The target is a DUF4087 domain-containing protein from Aquabacterium sp.

Target sequence: MCSARFKANFPLWLAVTTTLLVTAASPAFADGTPSSDHLRTRCGWFDNPSPGNATLTDRDAEWTVAQQGTSSTKGQWPTFKRPQWVRTGSGTAGYGCACLKVRQDAQSLTITHIIEARTNALSACRRDKALMTLEPFNSLKNHTP

Starting binder sequence: MLVLFETKDYIIYVIVTKEGNVIVQFIKKGDENEEVVLDLFISPDSLEIVSSFITDPEEIKKLIDLALKLAKEVLENKEKYKGKLEIIKVD

All structures and changes in binding here are computed, not measured.

## Candidate 1: L2F, E34A

On this prediction, L2F with E34A would make binding far weaker. In the parent sequence, strand residue L2 rests against target E135 and F137 and shares a backbone hydrogen bond with F137, while loop residue E34 forms a salt bridge with target R127. The candidate has no reliable pose, and neither mutation can be blamed separately.

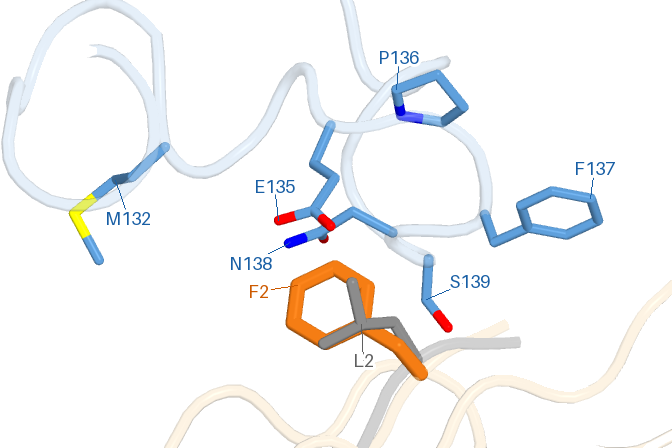
L2F overlaid on the parent pose near target E135 and F137, with the old side chain gray, the new one orange and target residues blue. Dashes in these pictures mark polar contacts in a single prediction; the text follows the consensus of the predictions, so the two can differ.

## Candidate 2: V36S, E48Y

The model says V36S with E48Y leaves binding about the same. Loop residue V36 grazes target L122 and R126, and strand residue E48 forms a salt bridge with target R87. Neither replacement keeps a steady contact, so that bridge looks dispensable in this pairing. The parent stays.

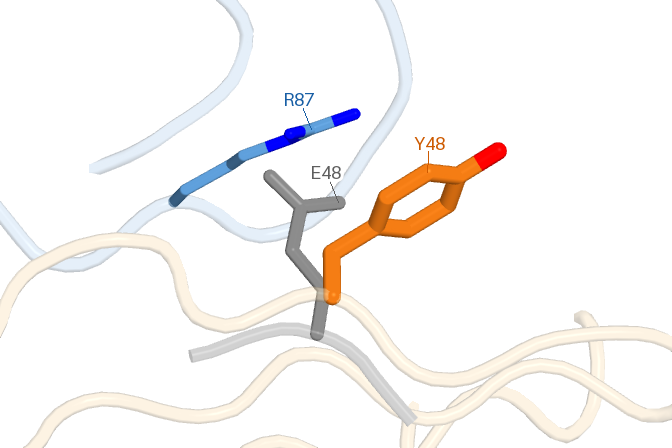
E48Y beside target R87.

## Candidate 3: L2E

Next to the parent sequence, the L2E variant is predicted to bind far worse. No dependable pose emerges. A carboxylate probably suits neither the nonpolar ring of target F137 nor the like charge of target E135.

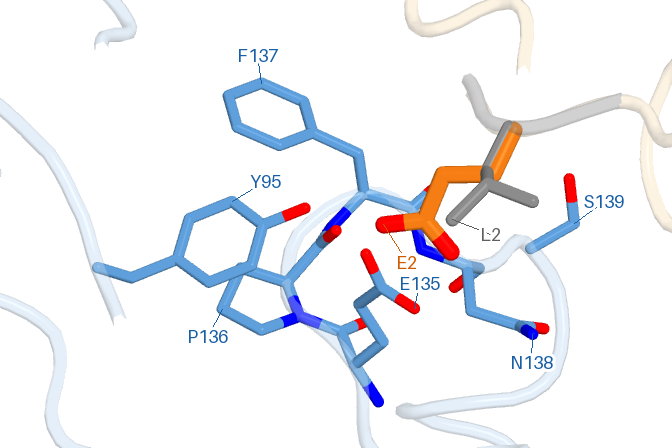
L2E overlaid on the parent pose near target E135 and F137.

## Candidate 4: L2F, N33K

Within the binder, L2F with N33K decreases predicted affinity. F2 keeps leucine's contacts and adds target N138, K33 retains the loop's backbone hydrogen bond to target S123, and binder I23 gains contact with target V86. These contacts do not explain the decline, and the parent stays.

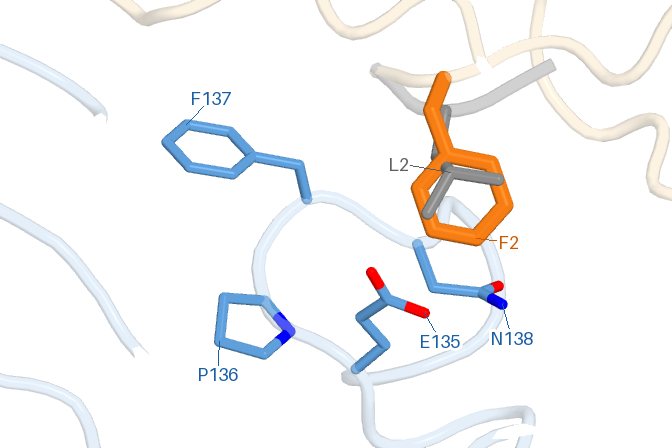
L2F beside target E135, F137 and N138.

## Candidate 5: I23W

Predicted binding with I23W worsens sharply. Strand residue I23 sits against target T88, whereas the tryptophan variant finds no reliable pose. The indole is probably too bulky to fit beside this target loop.

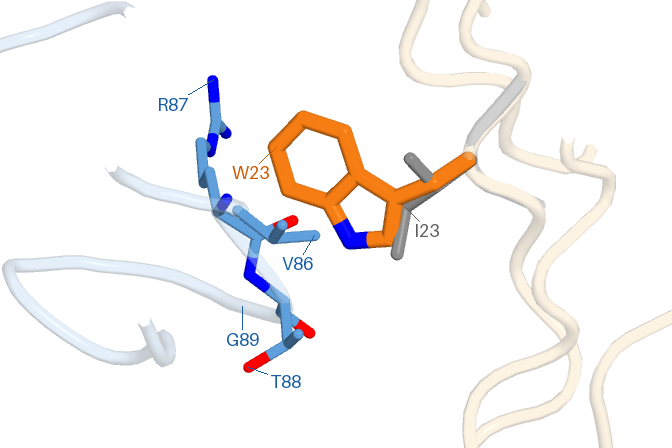
I23W overlaid on the parent pose near target V86, R87 and T88.

## Candidate 6: V36I, E48K

The binder is changed by V36I and E48K, and the computed result is a large impairment. Without a trustworthy pose, the fate of V36's light contacts and E48's salt bridge is unclear. Candidate 2 tolerates losing both, so repulsion between K48 and target R87, or crowding by I36, is a likelier cause.

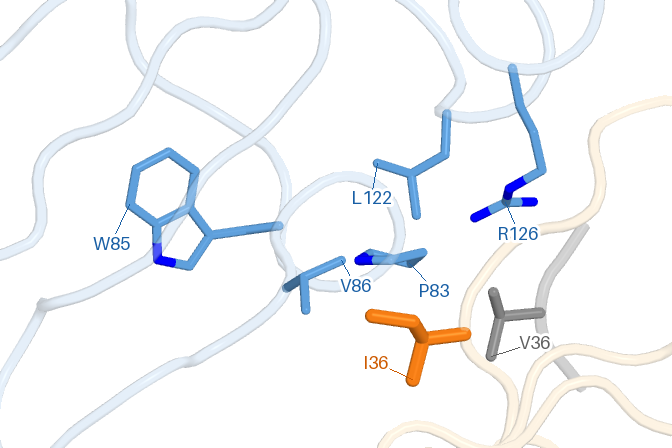
V36I near target L122 and R126.

## Candidate 7: K18D, I23V

On this prediction, K18D with I23V would make binding stronger. Loop position 18 only brushes target F137, before and after. V23 trades isoleucine's close contact with target T88 for light touches on V86, R87 and T88. A smaller side chain may let this loop settle, and aspartate may suit an arginine-rich site, but their effects are not separated. Both mutations enter the parent sequence.

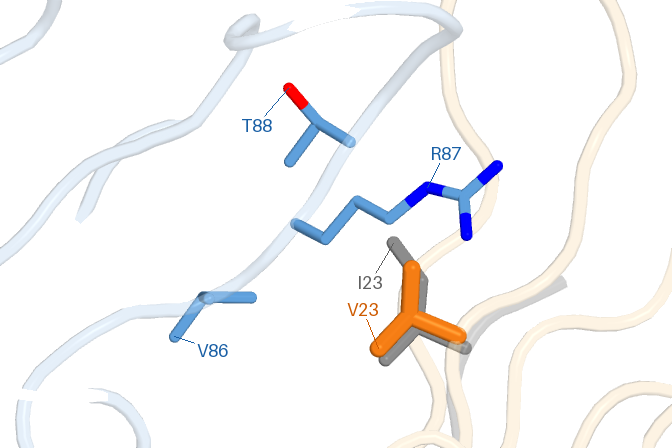
I23V beside target V86, R87 and T88.

## Candidate 8: L2I

The model says L2I strengthens the interface. I2 keeps contact with target E135 and F137 and adds N138. The backbone hydrogen bond to F137 passes to binder M1, and binder D18 now lies firmly against F137. Isoleucine is nonpolar and favors strands, which may seat this end of the binder better. L2I is carried forward.

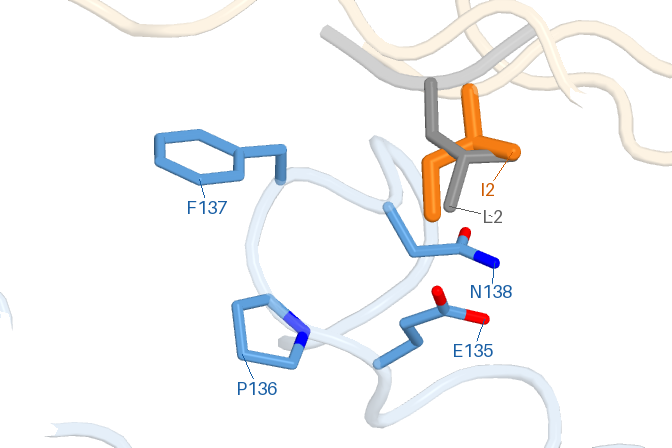
L2I beside target E135, F137 and N138.

## Candidate 9: K82L, L85D

Next to the parent sequence, the K82L/L85D variant is expected to bind far worse. In the parent, these loop residues make only glancing contacts: K82 with target S139, and L85 with target M132, T133, N138 and L140. The candidate cannot be placed reliably. Charge near the nonpolar M132 and L140 may be costly, though K82L could also contribute.

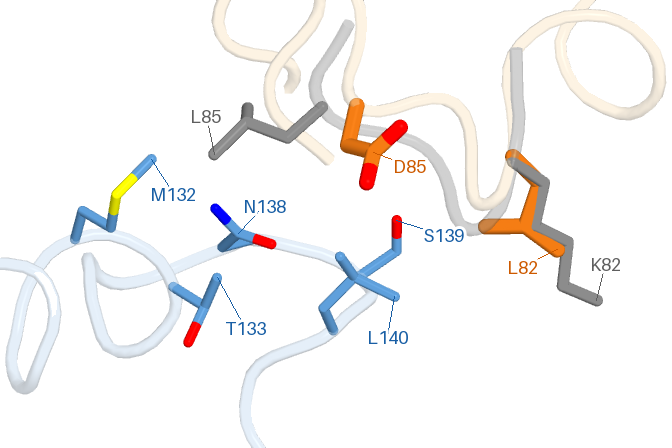
L85D and K82L overlaid on the parent pose near target M132, S139 and L140.

## Candidate 10: I15F, E34Y

Within the binder, I15F with E34Y greatly decreases predicted affinity. In the parent, strand residue I15 lies against target F137 and E34 pairs with target R127. The candidate's pose is uncertain. Either new ring could crowd the interface.

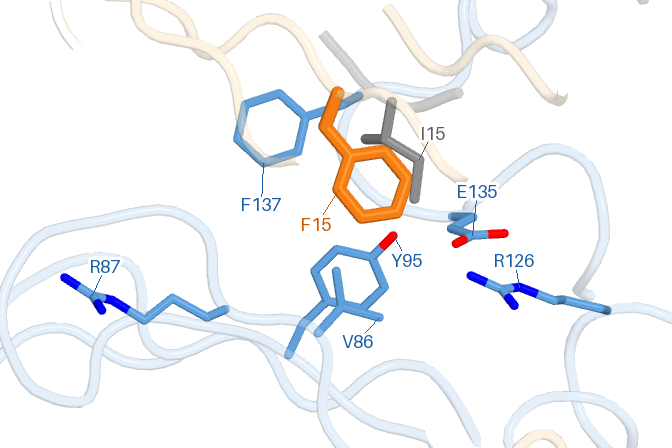
I15F near target V86, Y95 and F137.

## Candidate 11: E34Y, F41M

Computed binding with E34Y and F41M worsens greatly. The pose shifts, and Y34 leans on target S123 in place of glutamate's bridge to R127. Strand residue F41 covers target R87, T88 and G89, but M41 only skims R87 and G89. A flat ring may cover this loop better than a flexible chain, although E34Y confounds the comparison.

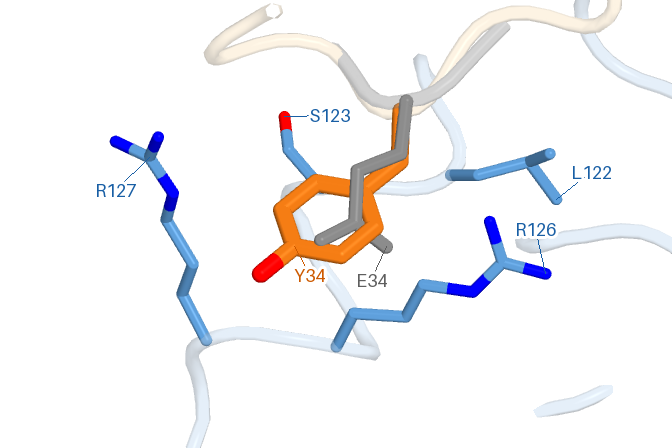
E34Y near target S123 and R127, with the old binder overlaid on the new pose.

## Candidate 12: Y13W, E34L, F41R

The binder is changed by Y13W, E34L and F41R, and a severe impairment is predicted. In the parent, strand residue Y13 lies against target R126, E34 against R127, and F41 against R87 through G89. No credible pose remains. R41 could repel target R87, but the three mutations cannot be disentangled.

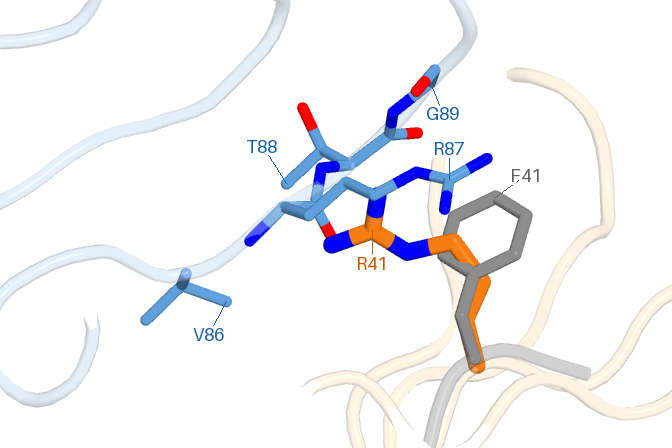
F41R overlaid on the parent pose near target R87, T88 and G89.

## Candidate 13: I2T, V23R, F41W

On this prediction, I2T, V23R and F41W together would make binding much weaker. The pose shifts. T2 swaps isoleucine's packing for hydrogen bonds to the backbone of target F137, and binder M1 and T17 lose their F137 contacts. R23 reaches past valine's light contacts to hydrogen-bond with the backbone of target R82 and W85. W41 keeps only R87 of phenylalanine's partners, and binder E48 switches its bridge from target R87 to R82. The new polar bonds apparently cannot replace the lost packing.

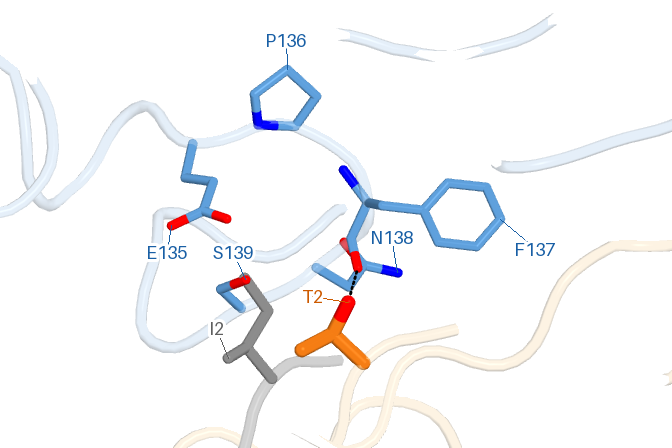
I2T beside target E135, F137 and N138.

## Candidate 14: T17K

The model says T17K weakens the interface. Like threonine, lysine at this strand position contacts target T88 and F137, and it adds a hydrogen bond to the T88 backbone. However, binder D18 loses its contact with F137. The long, charged side chain may disturb the local fit, and the parent stays.

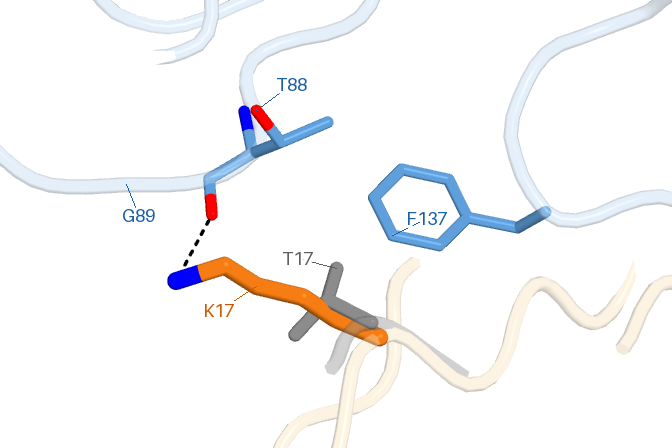
T17K beside target T88, G89 and F137.

## Candidate 15: E34G

Next to the parent sequence, the E34G variant is predicted to bind about equally well. G34 loses the salt bridge and only grazes target S123 and R127, while binder D31 gains a backbone hydrogen bond to R127. That bond may compensate, and loss of the bridge alone seems unlikely to explain the earlier setbacks involving position 34. The parent stays.

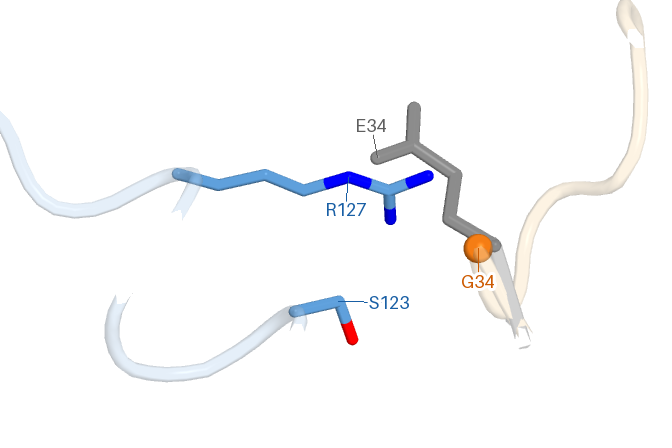
E34G beside target S123 and R127.

## Candidate 16: N33D, E34G, D39N

Within the binder, N33D, E34G and D39N together increase predicted affinity. D33 keeps its backbone hydrogen bond to target S123, and G34 makes another in place of the R127 bridge. Strand residue D39 only brushes target W85, but N39, whose amide can donate hydrogen bonds, engages the backbone of R82 and W85.

Elsewhere, binder I15 gains contact with target V86, Q25 bonds to the W85 backbone, and D31 bonds to R127, while F41 loses T88. Since E34G alone is neutral, the gain probably involves N33D, D39N or the combination. All three are kept.

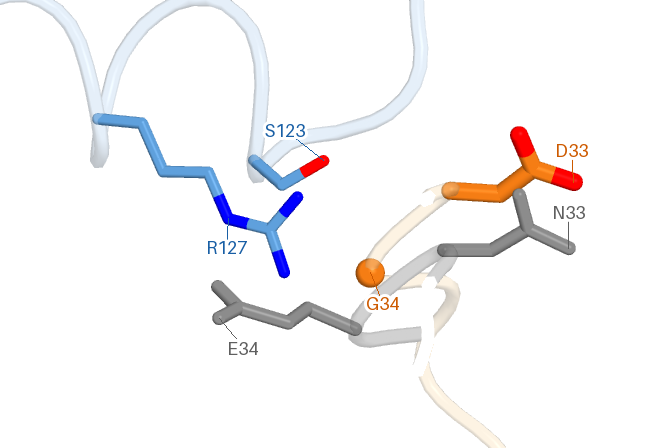
E34G and N33D beside target S123 and R127.

## The resulting design and what the target favors

Candidate 16 is the best overall, with a confidently modelled interface and far better predicted binding than the start. It carries L2I, K18D, I23V, N33D, E34G and D39N.

Final binder sequence: MIVLFETKDYIIYVIVTDEGNVVVQFIKKGDEDGEVVLNLFISPDSLEIVSSFITDPEEIKKLIDLALKLAKEVLENKEKYKGKLEIIKVD

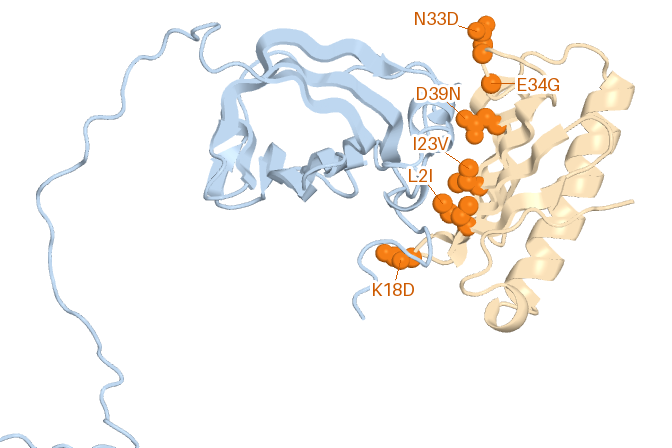
The final complex, with the target pale blue, the binder pale orange and side chains that differ from the start as orange spheres.

Around target F137, the predictions favor compact, mostly nonpolar side chains: binder I2, I15 and T17, supported by D18 and a backbone hydrogen bond from M1. Along the target loop from R82 to T88, they favor a small V23, the F41 ring against R87, and amides at binder positions 25 and 39 that bond to the target backbone.

At the target helix, they favor Y13 and Q25 against R126, with binder loop 31–34 making backbone hydrogen bonds to S123 and R127. Binder L85 supplies a nonpolar contact with target L140. The starting salt bridges from E34 and E48 each appear expendable.

The clearest things to avoid are an acid at binder position 2, tryptophan at 23 and lysine at 17. On weaker evidence from combined mutations, the predictions also disfavor phenylalanine at 2 or 15, bulky residues at 34, replacing F41, an acid at 85, and positive charge facing target R87.